# Mutating a minibinder against an HK97 gp10 family phage protein

The target is an HK97 gp10 family phage protein from Eubacteriales.

Target sequence: MNTVFFDEITGQSLDRAEKLLAGIPDGARRAVNSALSRAAQHGLTVGMRIVSGEYAIGQKELKSRTKQINRVVRDNAGGYEVTFGYSGYVIPLLRFDTQIGSDGRIYARVLRSNVRKLIANAFVSRVKGQHTGVFVREGDARHPIHELFGPSAVAAFYAHEETVDKMDEEIRSTYEKRVEHEITRILNGWGGR

Starting binder: ELFLRIRGFPFDGRLFIFITVSDNKDKSARDLTEEELREAFKKNGFSEEFFKKFLEFEKKFEK

Predicted starting complex, target first:
Amino acid sequence: MNTVFFDEITGQSLDRAEKLLAGIPDGARRAVNSALSRAAQHGLTVGMRIVSGEYAIGQKELKSRTKQINRVVRDNAGGYEVTFGYSGYVIPLLRFDTQIGSDGRIYARVLRSNVRKLIANAFVSRVKGQHTGVFVREGDARHPIHELFGPSAVAAFYAHEETVDKMDEEIRSTYEKRVEHEITRILNGWGGR
Amino acid sequence: ELFLRIRGFPFDGRLFIFITVSDNKDKSARDLTEEELREAFKKNGFSEEFFKKFLEFEKKFEK
Repeated sequence: MNTVFFDEITGQSLDRAEKLLAGIPDGARRAVNSALSRAAQHGLTVGMRIVSGEYAIGQKELKSRTKQINRVVRDNAGGYEVTFGYSGYVIPLLRFDTQIGSDGRIYARVLRSNVRKLIANAFVSRVKGQHTGVFVREGDARHPIHELFGPSAVAAFYAHEETVDKMDEEIRSTYEKRVEHEITRILNGWGGR
Repeated sequence: ELFLRIRGFPFDGRLFIFITVSDNKDKSARDLTEEELREAFKKNGFSEEFFKKFLEFEKKFEK
């Protein structure tokens, strides 16, 4: 499963960077790499914000269960690349909007747009002394039980195409702002004429 | 795992940014066939000449 999104950087930012930094070794390359790396980081933050806004889980909790993959930046043949992303496992249902009703039964929702629904035969339990979760019994017997989960941030991201569209918009905007900032910073660091 | 890749393609003094989403660190827009890429470029309003330049760039970039 692969998706390609296209955007054009408006204006002549590459040509401008090359002209303004022509006298500085690797000036334009440094400016663009730095701006793209910063834009990627902002994209990761936006992705977490969007997912947390759609799913009934706080941003702090979501982030604690989602690892940002180390960014890899490279350039070659006059072009640029930044590789980045997320990893993480499915998230215990307890960490979403899960409530014990006054009747002692479990009501939960995964999406903020949903109302909480009764989950039949569910109960909160602590296992292995440290982990608390929502469990269900599979039959009439006391065991076996299994824990209930909602999606990982990765799964949530794939479920919503608009997340990538919004991220793309933010990456483009951040790059454009950052390249101008990086040009100025590099010029100032070299005696700033 | 979810991998995103920003590729910056220099053309005519501008930098065009393409973003791909993949489930594999070692894959990128390269998971798409040439025809799938051509269709995506056409859909976004890029000429065949632009797409051919992009393919030439991609070969150089990956060497």

All structures and binding effects here are computed, not measured, and may be mistaken.

## Round 1: F61Y

Relative to the starting design, our first parent, F61Y is predicted to make a far poorer binder. In the binder's second helix, F61 lies against target R74 to N76 and G79 to E81. Tyrosine adds only a hydroxyl, yet the variant cannot be placed reliably on the target, so contacts cannot explain the loss. We keep the parent.

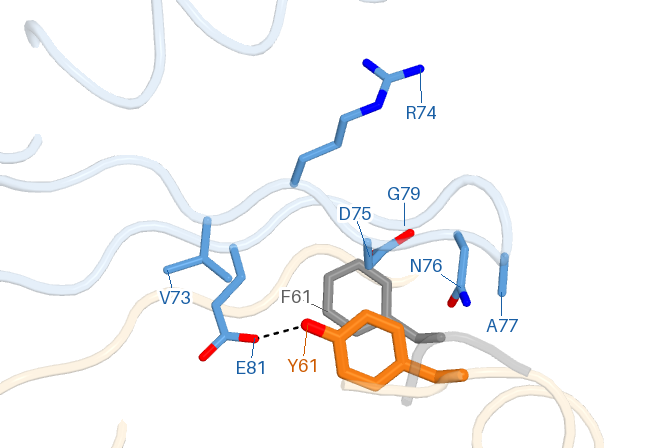
F61Y, with the old side chain in gray, the new one in orange, and target residues including R74, N76 and E81 in blue. Throughout, dashed lines are the polar contacts of just the one model drawn; a bond that most other predictions lack is treated as absent in the text.

## Round 2: L4F, I19W and D31T

The L4F, I19W and D31T variant is built from the parent and is predicted to be much the weaker binder. L4, on the binder's first strand, touches target F84 and M167. I19, on the second, meets target D168 and I171, while loop residue D31 has no lasting contact.

No dependable binding mode emerges. The aromatic rings may crowd the interface, but no single mutation can be blamed. All three are dropped.

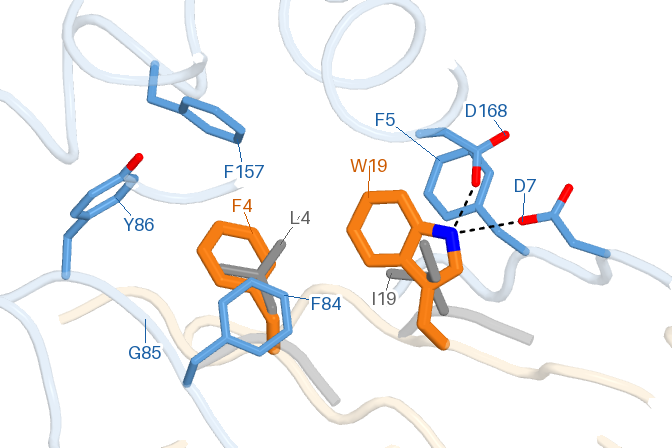
I19W and L4F near target F5, F84, F157 and D168.

## Round 3: E1M and F16I

Once E1M and F16I are introduced, the predicted interaction weakens sharply. Binder E1 rests against target S87, and second-strand F16 has no regular partner on the target. The variant loses a charge and a ring, but its placement is too uncertain to show which matters. The parent stays.

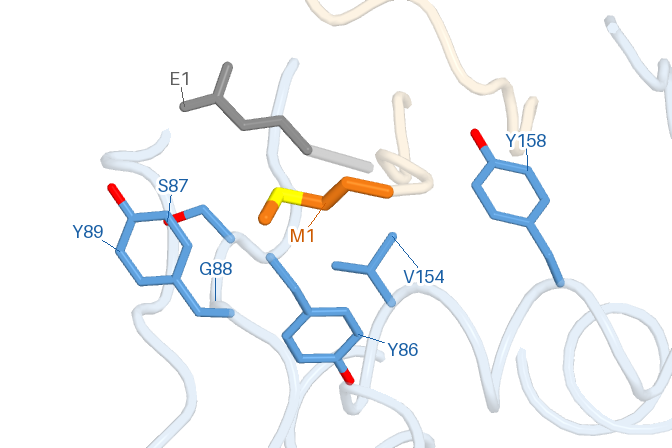
E1M near target Y86, S87 and Y89, with the variant laid onto the parent's pose.

## Round 4: F3Q and L15K

Compared with the parent, F3Q and L15K make a much poorer binder in the model. Binder F3 contacts target I69, and binder L15 nestles among target L14, Y80 and Y175. Both mutations put polar groups where strand residues meet hydrophobic surface. That is a plausible cost, although the variant has no trustworthy pose to confirm it. Neither is kept.

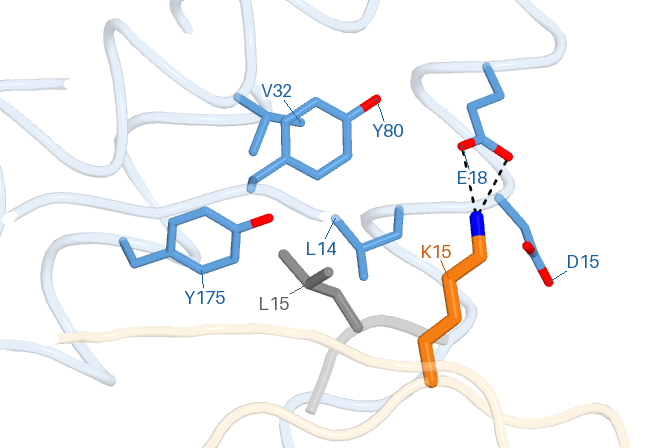
L15K among target L14, Y80 and Y175.

## Round 5: L4I

Built from the same parent, the L4I variant is predicted to bind far more weakly. Binder L4 hydrogen-bonds backbone to backbone with target F84, and touches that residue and M167. Isoleucine is just as large but branches closer to the backbone, so shape may matter here. The model finds no convincing placement, and we retain leucine.

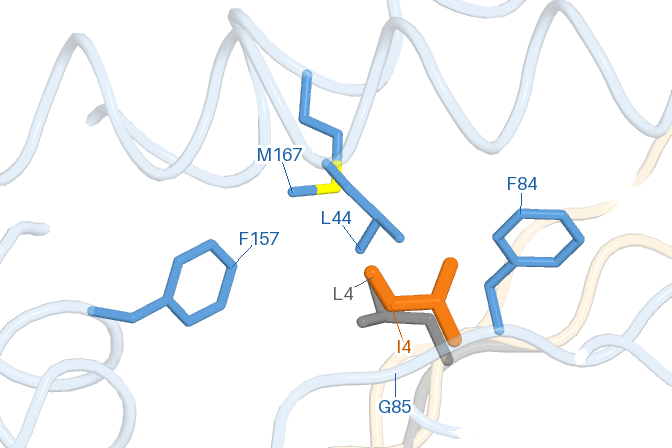
L4I beside target F84, G85 and M167.

## Round 6: G8L, V21F and L32A

With G8L, V21F and L32A in place, the computed interaction strengthens. On the binder's first strand, G8 offers only a backbone hydrogen bond to target Y80. In the shifted pose, L8 bonds to target V82 and adds a hydrophobic side chain against target L36, V82 and I171. On the second strand, V21 touches target Y158 and V164, whereas F21 meets V154, F157 and Y158. Binder position 32 has no steady contact either way.

Better hydrophobic burial is a reasonable explanation, though the credit cannot be divided. This variant becomes the parent.

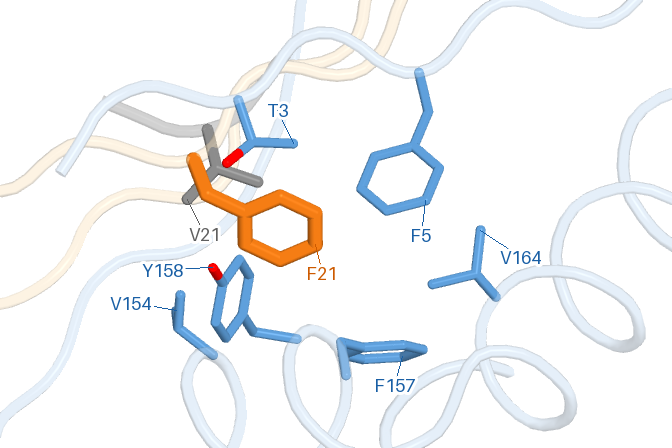
V21F near target V154, F157 and Y158, with the old binder laid onto the new pose.

## Round 7: L4I

Relative to the new parent, L4I is predicted to give a far poorer binder. Binder L4 now pairs with the backbone of target Y86 and touches V154 and F157. With I4 the strand slides, pairing it with target F84 beside G85 and M167. A loss in two backgrounds suggests that beta branching suits this position badly. Leucine stays.

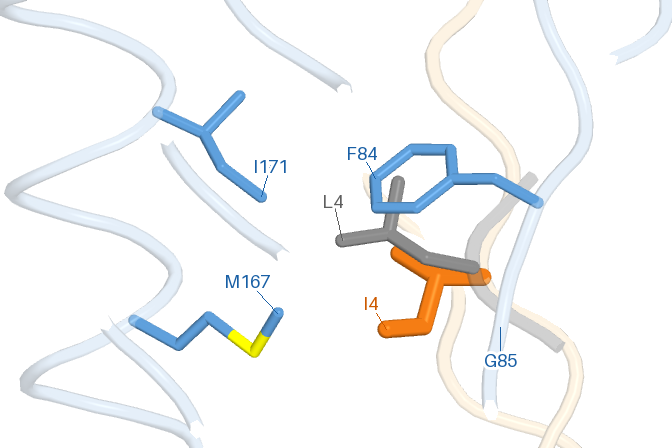
L4I near target F84, M167 and I171, with the old binder superimposed on the new pose.

## Round 8: P10K and F18L

The P10K and F18L variant is modelled as a stronger binder than its parent. First-strand P10 touches target L36 and Y80. K10 lies along target L14, G78 and Y80, forms a salt bridge with E18 and hydrogen-bonds to the Y80 backbone. Proline has no amide hydrogen, so replacing it may extend strand pairing.

On the binder's second strand, F18 only grazes target F5, while L18 settles against target F6. Either mutation could drive the gain, and both carry forward.

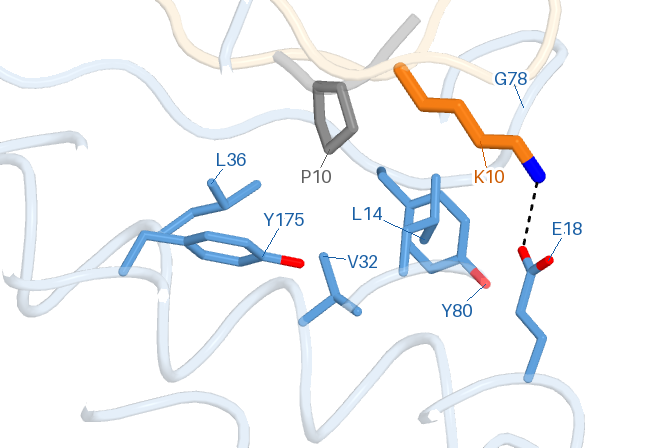
P10K with target L14, E18, G78 and Y80.

## Round 9: F61L

Once F61L is introduced, the predicted interaction persists almost unaltered. The binder's phenylalanine touches target N76, and the leucine touches G78 in the same target loop. An aromatic ring appears dispensable here in this parent. With no clear gain, F61 remains.

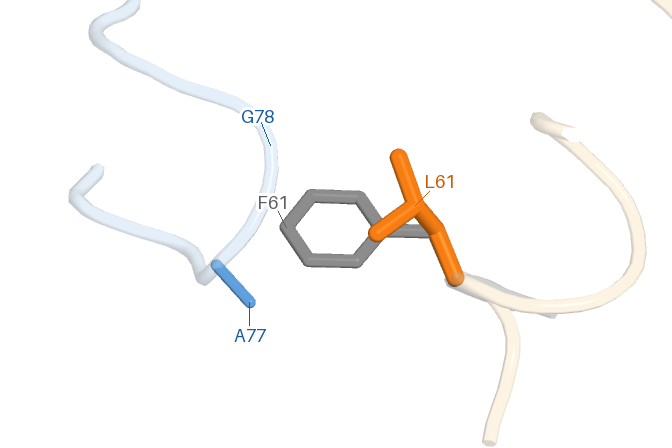
F61L beside target A77 and G78, with the old binder laid onto the new pose.

## Round 10: F21G

Against the parent, F21G yields a roughly equivalent binder by prediction. Glycine gives up the ring's contacts with target T3, V154, F157, Y158 and V164 but preserves the backbone hydrogen bond to T3. Strand pairing may matter more than the side chain here, or new contacts elsewhere, such as binder F9 against target F6, may compensate. The parent is unchanged.

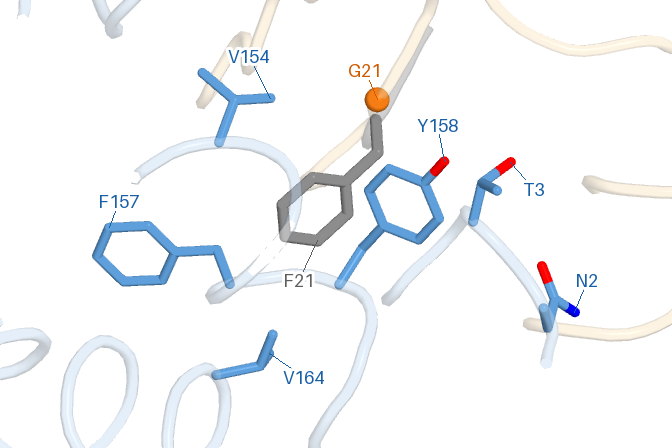
F21G near target T3, F157, Y158 and V164.

## Round 11: R14H

The R14H variant is predicted to be neither clearly stronger nor weaker than the parent. Second-strand R14 forms a salt bridge with target E8. Histidine hydrogen-bonds to the same glutamate as the pose shifts, suggesting that a polar partner can stand in for a charged one. We continue with R14.

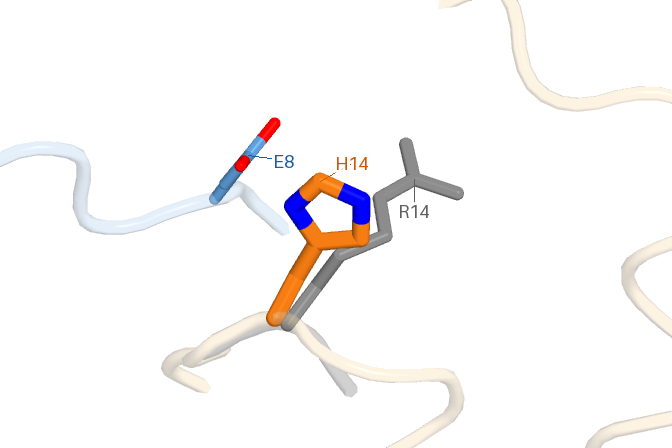
R14H beside target E8, with the old binder superimposed on the new pose.

## Round 12: K10S

After K10S, the modelled interaction holds about steady. Serine loses the salt bridge to target E18 but keeps the backbone pairing with target Y80 and adds a hydrogen bond to that backbone. The charge therefore seems unnecessary, and any benefit of P10K may come from removing proline. K10 stays.

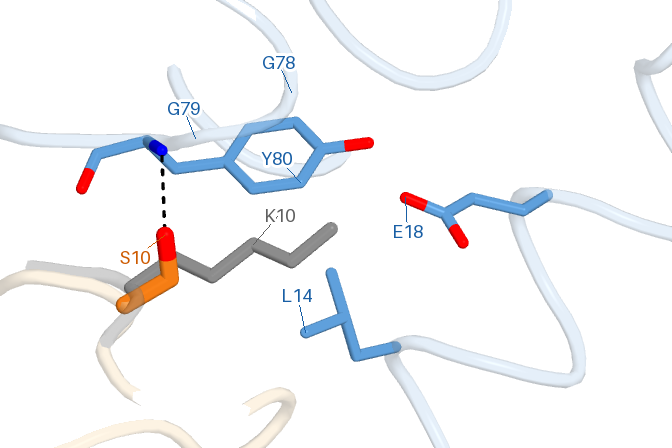
K10S with target E18, G78 and Y80.

## Round 13: I17L, L18F and F57L

Relative to the parent, I17L, L18F and F57L are predicted to make a much poorer binder. Second-strand residue 17 retains its backbone bond to target D7 and its contact with I171, while its packing moves from target D7 to F5. Binder residue 18 still meets target F6. In the second helix, F57 leans on target N76, whereas L57 only brushes G78.

These modest changes do not explain so large a loss. L18F reverses part of round 8, which makes it a suspect, but it is not isolated. We discard the set.

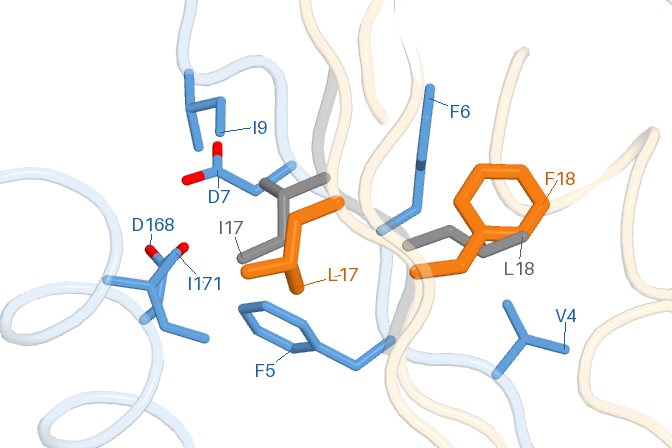
I17L and L18F near target F5, F6, D7 and I171.

## Round 14: R5N and I19M

Made from the parent, the R5N and I19M variant is expected to bind about equally well. Binder position 5 only skims the target near F84, before and after. Like I19, M19 pairs with target F5, but it also reaches V164, M167 and D168 on a target helix. Other contacts disappear, including binder L8 with target L36, which may offset that reach. Neither mutation is adopted.

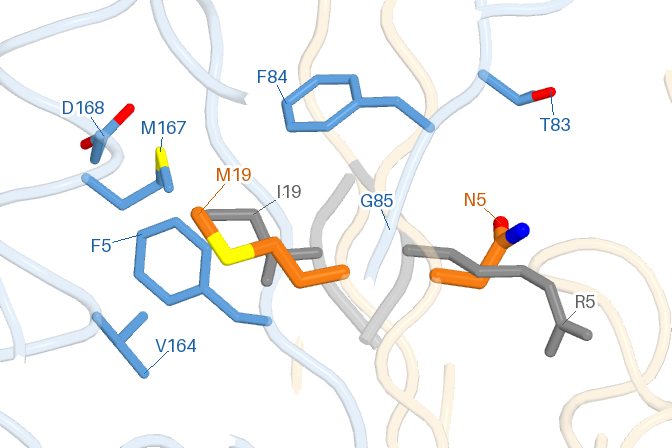
I19M and R5N with target F5, F84, V164 and M167.

## Round 15: F61Y

Once F61Y enters the current parent, the predicted interaction strengthens. Binder F61 touches target N76, while Y61 sits against A77. The pose also shifts, and binder L2 replaces L4 as the backbone partner of target Y86.

The local contact does not account for the gain. This same mutation is strongly unfavorable in round 1, so its effect appears to depend on the rest of the binder. The variant is our new parent.

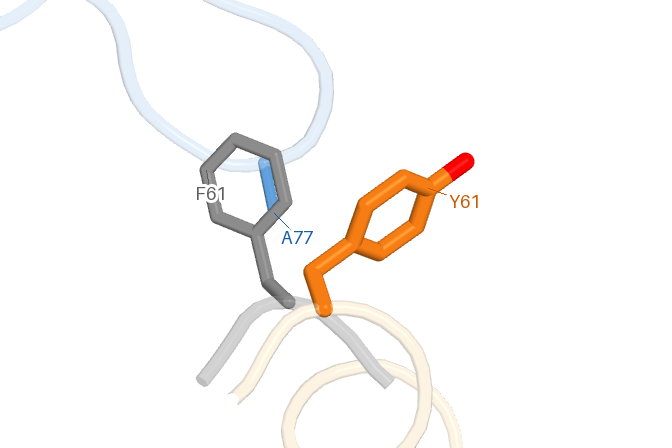
F61Y beside target A77, with the old binder laid onto the new pose.

## Round 16: L18Y

Compared with this parent, L18Y makes a far poorer binder in the model. Binder L18 contacts target F6, and tyrosine reaches target V4 as well. Elsewhere, hydrogen bonds from binder K10 to target G78 and from binder S22 to target N2 vanish. A bulky ring may disturb how the strands sit, which would also fit rounds 8 and 13. We keep L18.

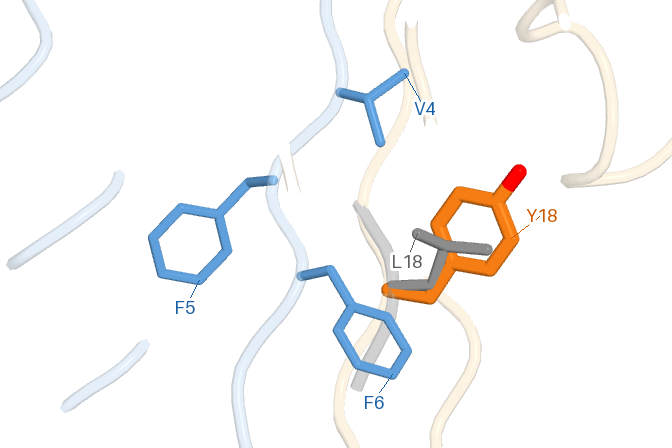
L18Y near target V4, F5 and F6, with the old binder superimposed on the new pose.

## Round 17: R7L, F21M and R30S

The R7L, F21M and R30S variant is predicted to be much weaker than the parent. First-strand residue 7 moves from target N76 to E81, placing leucine by an acid. Binder M21 keeps the pairing with target T3 but lacks the ring's contacts with F5 and D168. Binder loop residue 30 loses a glancing contact with target N2.

Binder S22 and D23 also lose hydrogen bonds to the target's N-terminus. Loosening there may contribute, but F21G is tolerated in an earlier parent, and no one mutation can be blamed. The parent stands.

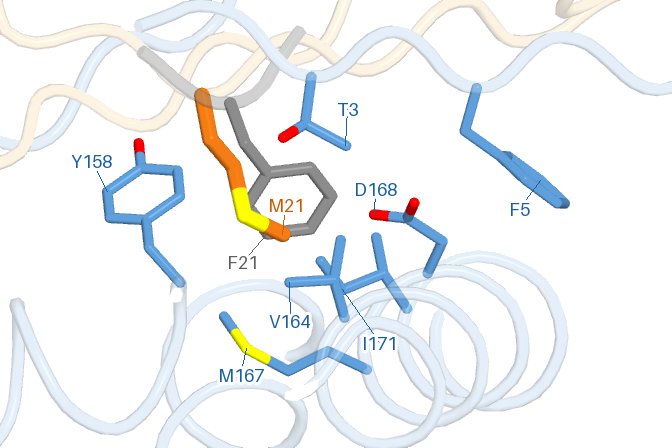
F21M among target T3, F5, V164 and M167.

## Round 18: T20V

With T20V introduced, the computed interaction weakens. Second-strand T20 makes only light contact with target N2, T3 and V4. Valine swaps a hydroxyl for a methyl and sits more firmly against N2 and V4, but the pose shifts and binder L2 loses its pairing with target Y86. The added packing does not explain the loss, though the rearrangement might. T20 is retained.

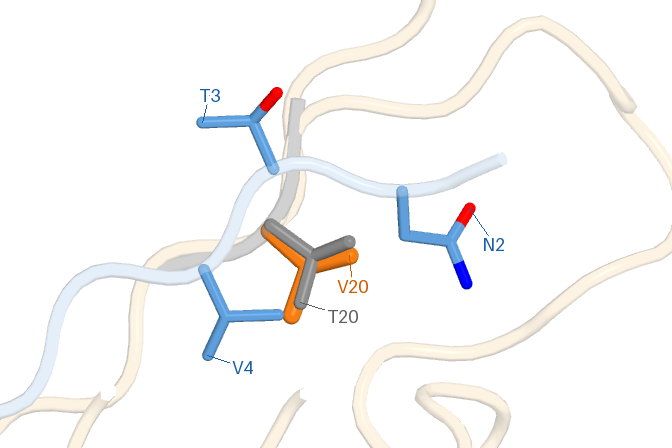
T20V near target N2, T3 and V4, with the old binder laid onto the new pose.

## The resulting design

The best design is the round 15 variant, carrying G8L, P10K, F18L, V21F, L32A and F61Y. It is predicted to bind far better than the start, with a confidently modelled interface.

Final binder: ELFLRIRLFKFDGRLFILITFSDNKDKSARDATEEELREAFKKNGFSEEFFKKFLEFEKKYEK

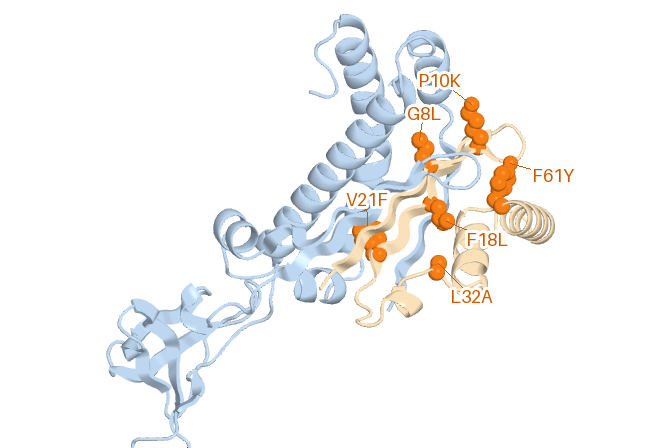
The final complex, with the target in pale blue, the binder in pale orange, and side chains that differ from the start as orange spheres.

## What this target wants from a binder

The predictions favor a binder that pairs backbone to backbone with two target strands. Binder L2, L4, I6, L8 and K10 run along the target from Y86 to G78, while binder L15, I17, I19, F21 and D23 follow it from I9 to M1. The hydrophobic side chains among them reach target helix residues such as F157, M167, I171 and Y175, and binder F9, F16, L18, F41, F46 and F50 surround target F6.

On the binder, the clearest predicted preferences are leucine over isoleucine at position 4, leucine over an aromatic ring at 18, and threonine over valine at 20. Leucine at 8 and hydrophobic residues at 3 and 15 are supported only by combined mutations. Position 10 accepts lysine or serine and position 14 arginine or histidine, so neither salt bridge looks essential. Position 21 keeps its backbone bond with glycine or methionine, but the value of its ring is unsettled. Tyrosine at 61 is favored only in the later background.

The predictions argue against proline at binder position 10, more tentatively than against beta branching at 4 or a ring at 18. They also caution against adding contacts for their own sake, since a side chain can touch more of the target while the design as a whole is predicted to bind less well.